How does a small helical protein hold on to a surface where greasy side chains sit among charges and exposed backbone? This site set tryptophan, methionine and phenylalanine alongside arginines and glutamates, so a binder had to cover nonpolar patches without stranding polar groups. The target was the periplasmic component of an ABC-type Fe2+-enterobactin transport system from an unclassified Halomonas.

The target's sequence was: MSNAHAQWATINRTNTETLLAIDAPLSGTAQQNGYHEWVGEPRIPDGVADIGLRSQPNLELMAQSPPTQTFISPMFTSLTERLERIAPVTSFSPYLPGTHTWQEIQTLTQQLGELTGHRLQAAQLMNETHT

The starting minibinder, 65 residues with three helices, was: LRFFFNASPEKLEKLLKELIELRDQLPDEDDEIINEYFDRAIKLFEKALKNPESAFEFRRYIAQF

Backbone model:
């Protein structure tokens, strides 16, 4: 039997943007008004729950439709214990200033594709943005 | 990815203000790792002010927040 209902939650905007771009299904994303203002595309589908502030995610709402895994970035590490009450947490976002930003984006995209089972979509995204 | 785009100086300043507000909301203002992420964001903001063509680095970097 396959787990056809895998869905992911995200706190930070980069993981949200990348998972949407590789067609990984989301159960919830934090602070969607900020995502719309500062990122905009890809658009968050209407069915994805707004799980509240990035600094204070709504754990009760998340528990109503628990994700398979929650993705954060390192600046949200203080939230890990609370989020892990709902689902496993992976911290992921290795940006460094002054380095090759495209290379860091490719690494993030590839790793999220592997973690979600969307490796082909991740590879296609990297090829499209590179050309 | 689509979040690579040039941003006006006004938009860059608004993004930095939002970042500073997020820092105030997080419980570990004295955390060395968290402070490093914010310090890097400030450096990228200053770079973008001097070289508007580099604004995408600042925009991309703060998206992880």
């Amino acid at each position: 039997m396959s787990n056809a209902h895998a869905q992911w939650a995200t706190i930070n905007r980069t993981n949200t943007e990348t998972l949407l771009a590789i067609d990984a299904p989301l159960s919830g994303t934090a602070q969607q008004n900020g995502y719309h203002e500062w990122v905009g595309e890809p658009r968050i589908p209407d069915g994805v729950a707004d799980i509240g502030l990035r600094s204070q995610p709504n754990l009760e709402l998340m528990a109503q439709s628990p994700p398979t895994q929650t993705f954060i970035s390192p600046m949200f590490t203080s939230l890990t214990e609370r989020l892990e009450r709902i689902a496993p947490v992976t911290s992921f976002s290795p940006y460094l200033p002054g380095t090759h930003t495209w290379q860091e984006i490719q690494t993030l995209t590839q790793q999220l594709g592997e973690l979600t089972g969307h490796r082909l979509q991740a590879a296609q995204l990297m090829n499209e943005t590179h050309t | 990815l689509r979040f690579f785009f040039n941003a006006s100086p006004e938009k860059l300043e608004k993004l930095l203000k939002e970042l500073i507000e997020l820092r105030d909301q997080l419980p570990d203002e004295d955390d060395e790792i968290i402070n490093e992420y914010f310090d890097r964001a400030i450096k990228l903001f200053e770079k973008a002010l001097k070289n508007p063509e580099s604004a995408f680095e600042f925009r991309r970097y703060i998206a992880q927040f």

Every structure and outcome here came from computational prediction, and none was measured in a lab. Each step made replacements in the best design so far, which I'll call the baseline.

## Step 1: Q25L+R40A

Binder Q25, in the first helix, hydrogen-bonded to target S55, while R40, in the second, rested on target P97. After Q25L+R40A, the binder was predicted to bind much as before, and the baseline stayed. Both new residues touched the same partners, suggesting that neither the hydrogen bond nor the charge was essential.

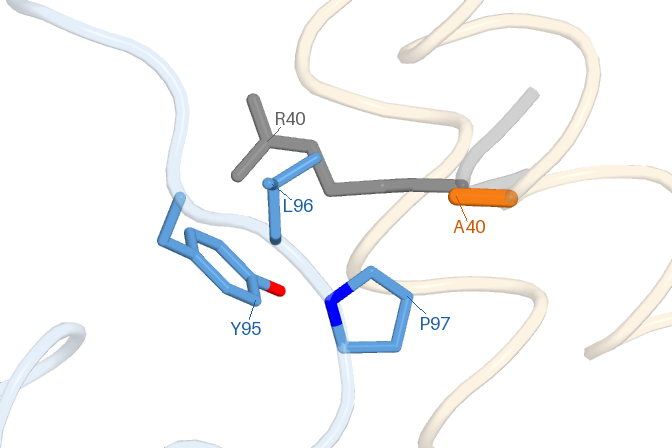
R40A near target Y95, L96 and P97, with the old side chain gray, the new one orange and target residues blue. Each close-up shows one of several predicted models, with close polar atoms joined by dashes; some don't hold up in repeat predictions, and the text doesn't count them.

## Step 2: R40F+F65Y

R40 touched target P97, and the terminal F65 lay against target M75, its backbone bonded to R54. The R40F+F65Y change seemed to do little for predicted binding and was dropped. F40 also reached target G98, while Y65 repeated the old contacts, its hydroxyl apparently adding nothing.

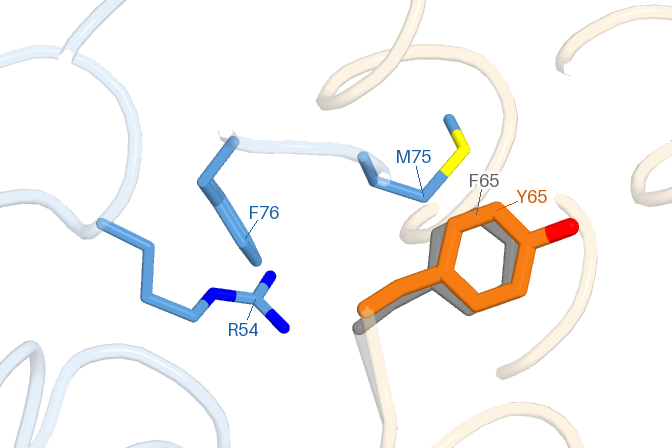
F65Y beside target R54, M75 and F76.

## Step 3: F3M+Q64N

F3, in the opening loop, contacted target E17. Q64, in the third helix, hydrogen-bonded to target N12, T14, S73 and S93 and touched M75 and Y95. F3M+Q64N left the modelled interaction about as strong, so the baseline stood. M3 made no lasting contact, but N64 kept backbone bonds to target T14 and S73 and met P94. Neither original side chain looked indispensable.

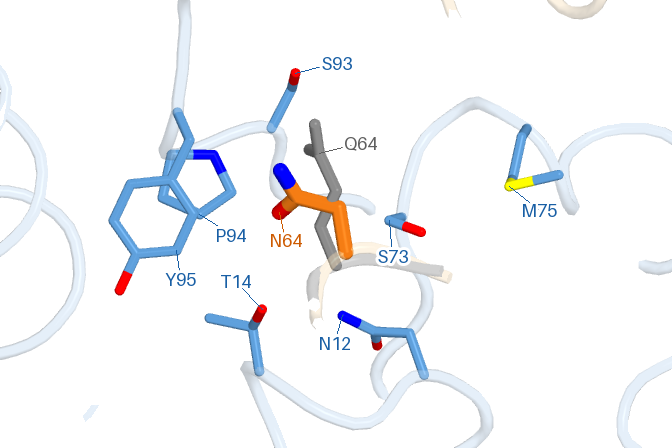
Q64N among target T14, S73, S93 and P94.

## Step 4: L19F+A63N

L19, in the first helix, had no stable partner, and A63, in the third, held target R13 and T14 through backbone alone. After L19F+A63N, the binder was predicted to bind far more tightly, and this became the baseline.

The pose shifted, and F19 reached target M75, as did binder L26 and F38. N63 added hydrogen bonds to target R13 and the W38 backbone while nestling against W38 and V39. Better coverage of methionine and a small amide satisfying polar groups could both have contributed.

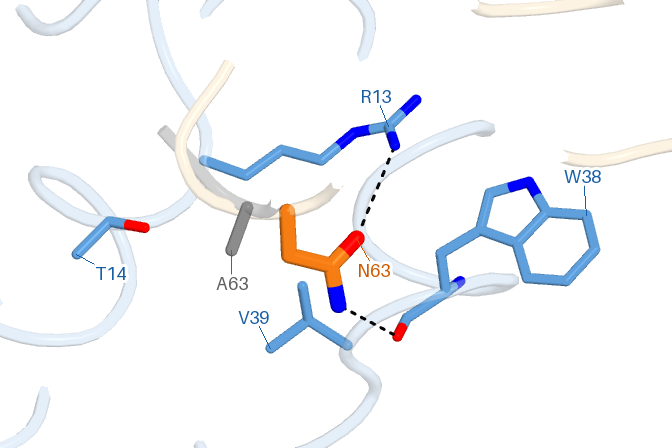
A63N with target R13, T14, W38 and V39.

## Step 5: L15I+N63F

L15, in the first helix, leaned on target W38, and N63 bridged target R13 and W38. The L15I+N63F change seemed to hurt predicted binding badly and was discarded. I15 still touched the tryptophan. F63 kept the packing but lost the amide's hydrogen bonds, a plausible cost since a phenyl ring cannot supply them.

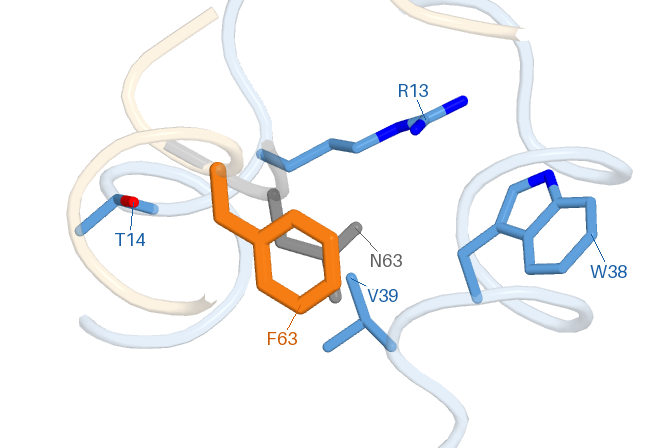
N63F against target R13, T14, W38 and V39.

## Step 6: R40E+I62H

R40 now lay on target L96, while I62, in the third helix, grazed target R13. Due to R40E+I62H, the computed interaction was severely undermined, and the baseline held. E40 hydrogen-bonded to target G98 and H100, and H62 to target R13, but binder F19 and L26 left target M75. The new polar bonds may not have repaid that lost packing.

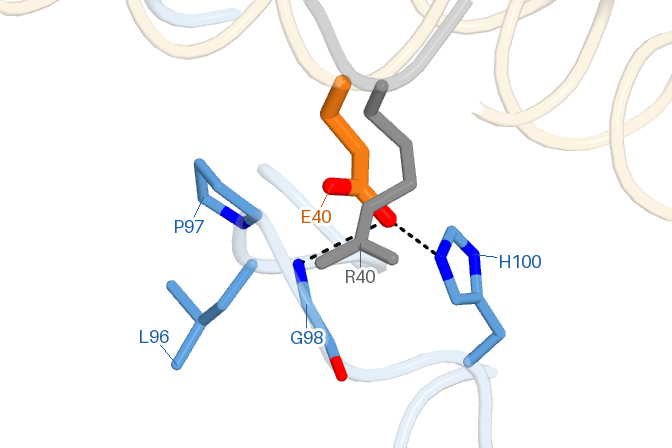
R40E near target L96, P97, G98 and H100.

## Step 7: E18R+L22R

On the first helix, E18 formed salt bridges with target R13 and R54, and L22 covered target R54, S55, M75 and F76. After E18R+L22R, the binder was expected to bind more loosely, so neither was kept. In a shifted pose, R18 paired with target E37, but R22 sat near both target arginines, where repulsion was a likely penalty.

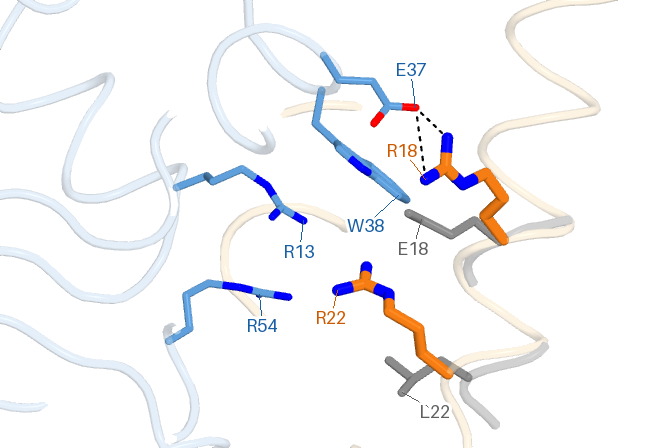
E18R+L22R near target R13, E37, W38 and R54, with the old binder laid onto the new pose.

## Step 8: L22F+L26F

L22 and the loop residue L26 shared target S55, M75 and F76. The L22F+L26F change seemed to hurt modelled binding and was set aside. Both rings stayed on the patch, but binder P27 lost target S78 and binder F38 lost target M75. Perhaps the extra bulk displaced neighbouring contacts.

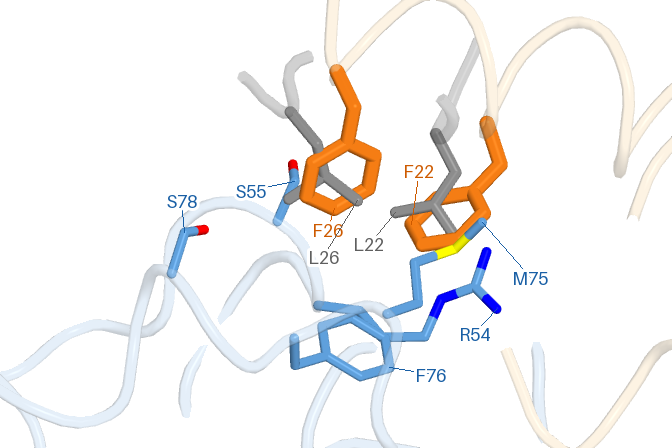
L22F+L26F over target R54, S55, M75 and F76.

## Step 9: F19L+N63H

F19 touched target M75, and N63 bonded to target R13, T14 and W38. Due to F19L+N63H, the predicted interaction was weakened, leaving the baseline in place. L19 fell short of the methionine, and H63 kept the bond to target W38 but lost the side-chain bond to R13. Either loss could have mattered.

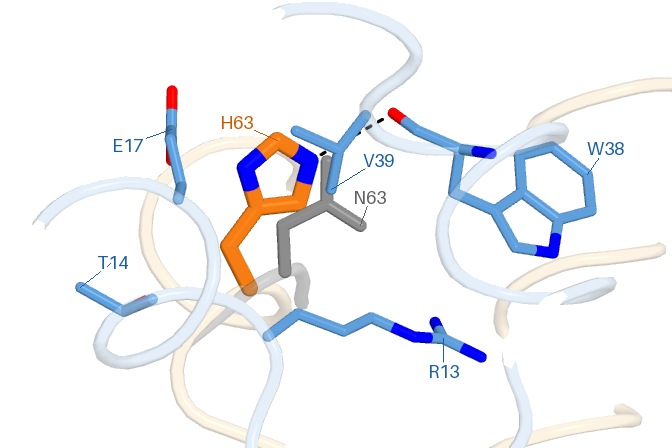
N63H beside target R13, T14, W38 and V39.

## Step 10: E18L+P27R

E18 paired with target R13 and R54, while P27, in the loop after the first helix, sat on target S78. After E18L+P27R, the binder was predicted to bind far more loosely, and the pair was dropped. No reliable pose emerged, so contacts could not explain the result. Removing an acid and adding a base may have suited this arginine-bearing site poorly.

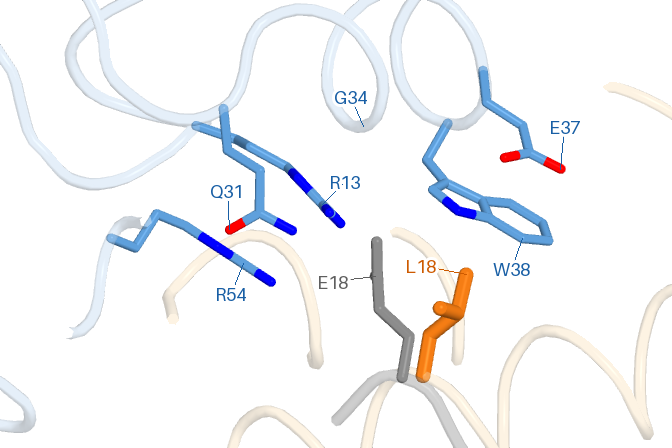
E18L laid onto the earlier design's pose, near target R13, E37, W38 and R54.

## Step 11: E18W+L22Y

E18 again began between the target's arginines, and L22 on the patch around target M75. The E18W+L22Y change seemed to make little difference to predicted binding, so the baseline remained. The pose moved, with W18 lying against target R13 and W38, and Y22 hydrogen-bonding to target R54. These contacts possibly compensated for the missing salt bridges.

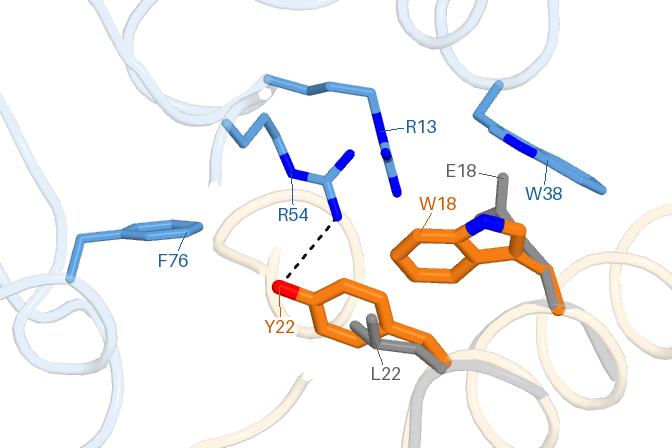
E18W+L22Y near target R13, W38, R54 and F76, with the old binder laid onto the new pose.

## Step 12: L15V+F19Y

L15 rested on target W38, and F19 on target M75. With L15V+F19Y, computed binding was essentially undisturbed, and the baseline was retained. V15 and Y19 kept those partners, suggesting some latitude in size at the first position and room for a hydroxyl at the second.

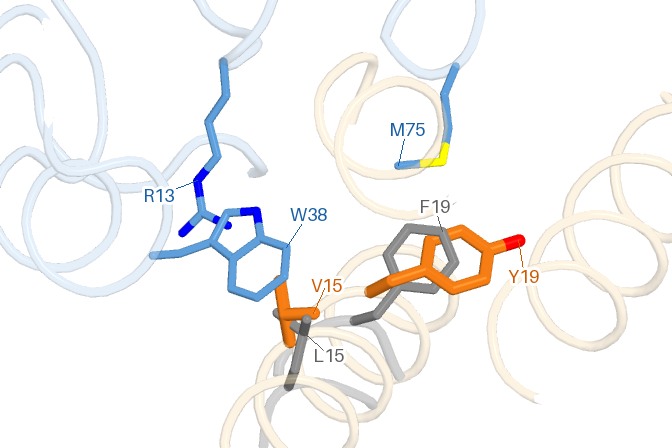
L15V+F19Y with target R13, W38 and M75.

## Step 13: L22M+P27Y

L22 covered target R54, S55, M75 and F76, and P27 met target S78. After L22M+P27Y, the binder was expected to bind much more loosely, and neither went forward. The pose was too uncertain to interpret. As in step 10, losing proline might have loosened the loop, though neither step isolated that replacement.

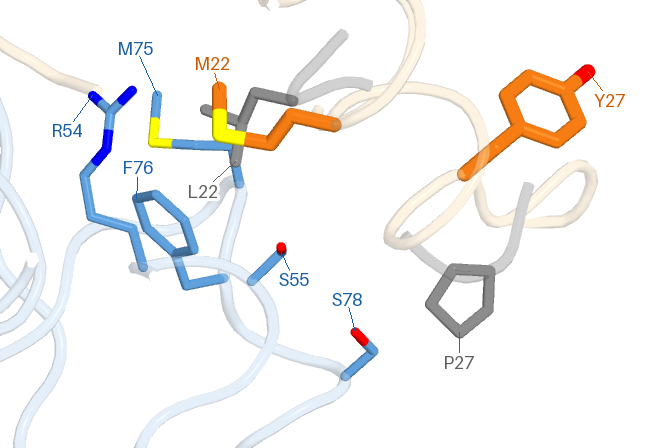
L22M+P27Y near target R54, M75, F76 and S78.

## Step 14: R59L+F65A

R59, in the third helix, hydrogen-bonded to the backbone of target W38. F65 touched target M75 and P94 and bonded to R54. The R59L+F65A change seemed to help predicted binding, giving a new baseline.

L59 settled against target W38, whereas A65 only brushed its surroundings, and binder E18 lost its salt bridge to target R54. Nonpolar cover for the tryptophan, less crowding at the terminus, or both may explain the gain.

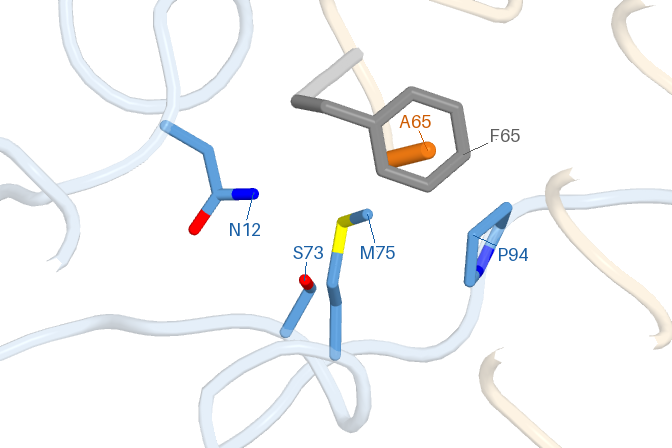
F65A among target N12, S73, M75 and P94.

## Step 15: R40E+Q64A

R40 skimmed target L96, while Q64 made backbone bonds to target N12 and T14 and touched P94. Due to R40E+Q64A, the modelled interaction was reinforced, and both joined the baseline.

E40 met target G98. A64 kept its backbone bonds, added one to target S93, and fitted against P94 and Y95, perhaps because a methyl group allowed a closer approach. R40E had also appeared in the much poorer step 6, so its partner replacement or background evidently mattered.

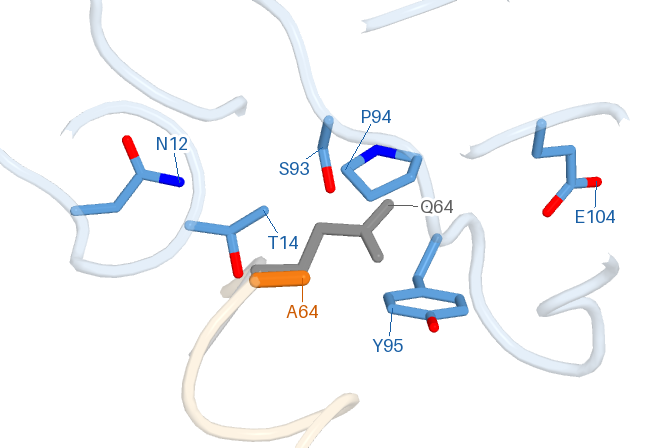
Q64A beside target N12, T14, S93, P94 and Y95.

## Step 16: L15I+Y37H

L15 touched target W38. Y37, in the second helix, lay across target P74 and M75 and bonded to the Y95 backbone. After L15I+Y37H, predicted binding was looser, and the baseline stayed. I15 kept its contact, but H37 retained only target M75, probably lacking tyrosine's reach. A cost from isoleucine could not be excluded.

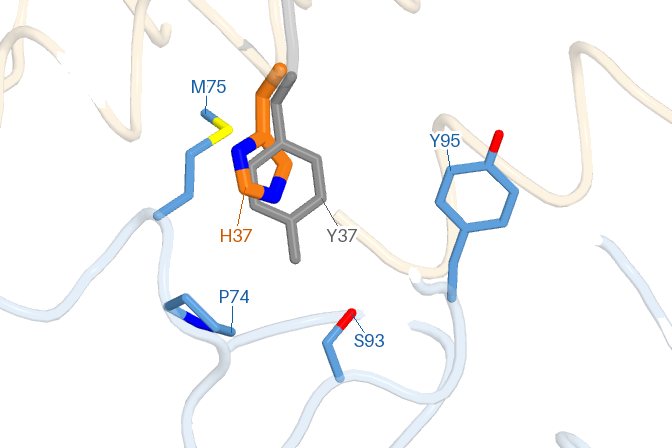
Y37H near target P74, M75, S93 and Y95.

## Step 17: N63A+A64Q

N63 bonded to target R13, T14 and W38, and A64 to target N12, T14 and S93. The N63A+A64Q change, restoring both starting residues, seemed to hurt computed binding greatly and was rejected. In a shifted pose, A63 held only target T14, and Q64 traded target S93 for S73 and left P94 and Y95. This suggested that the amide and its small neighbour helped seat the helix.

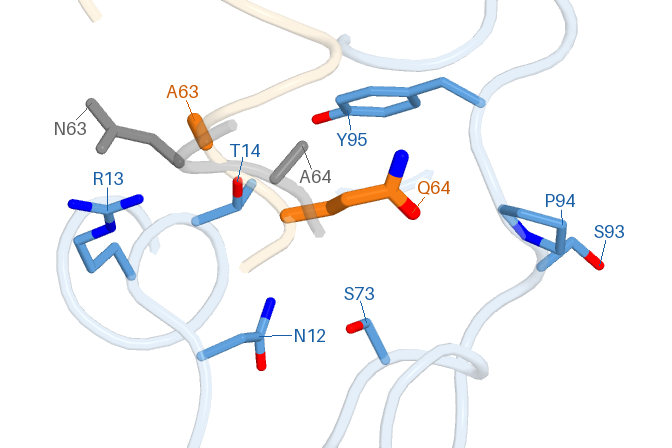
N63A+A64Q among target N12, R13, T14, S93 and Y95.

## Step 18: L22Y+R60L

L22 sat on target R54, S55, M75 and F76, while R60, in the third helix, lay against target Y95 and hydrogen-bonded to it. Due to L22Y+R60L, the predicted interaction was sharply undermined, and the baseline held. Y22 reached target Q31 but left S55 and F76, and L60 lost target Y95. Since L22Y was tolerated in step 11, suspicion fell on R60L, although that earlier setting differed.

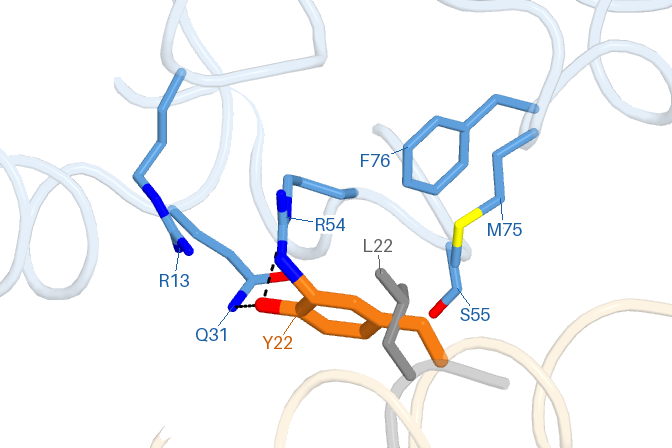
L22Y with target Q31, R54, S55, M75 and F76.

## Step 19: L26E+E40S

L26 covered target S55, M75 and F76, and E40 touched target G98. After L26E+E40S, the binder was predicted to bind more loosely, and neither was kept. E26 hydrogen-bonded to target S78 instead, and S40 scarcely reached target P97. Uncovering the nonpolar patch was a plausible cost.

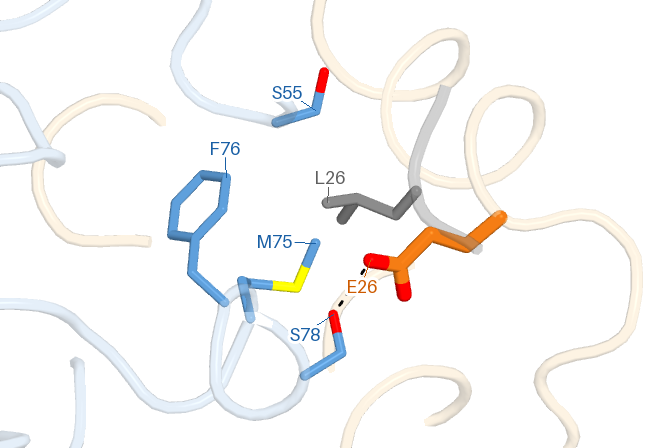
L26E near target S55, M75, F76 and S78.

## What the target asked for

The best design overall came from step 15 and carried L19F+R40E+R59L+A63N+Q64A+F65A. It was predicted to bind far better than the start, with a confidently modelled interface.

Its sequence was: LRFFFNASPEKLEKLLKEFIELRDQLPDEDDEIINEYFDEAIKLFEKALKNPESAFEFLRYINAA

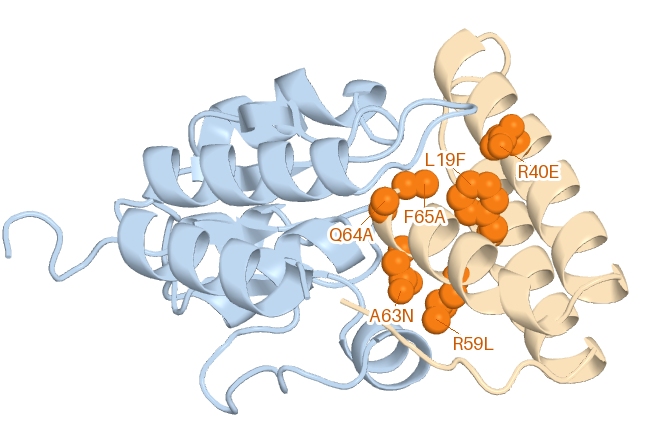
The whole final complex, with the target pale blue, the binder pale orange and side chains that differ from the start as orange spheres.

Because replacements came in pairs, the lessons for single positions remained inferences. The predictions favored nonpolar cover on two patches: an aromatic at binder position 19 with leucines at 22 and 26 around target M75 and F76, and aliphatic residues at 15 and 59 on target W38. They also favored asparagine at binder position 63 to link target R13 and W38, followed by small residues whose backbone could hydrogen-bond. Binder Y37 and R60 supplied long, polar-tipped side chains toward target Y95, while position 40 showed no simple preference.

The predictions argued against a positive charge at binder position 22, a carboxylate at 26, phenylalanines at both together, a ring at 63, or the loss of P27. Overall, they favored designs that made their hydrogen bonds while keeping the target's nonpolar patches covered.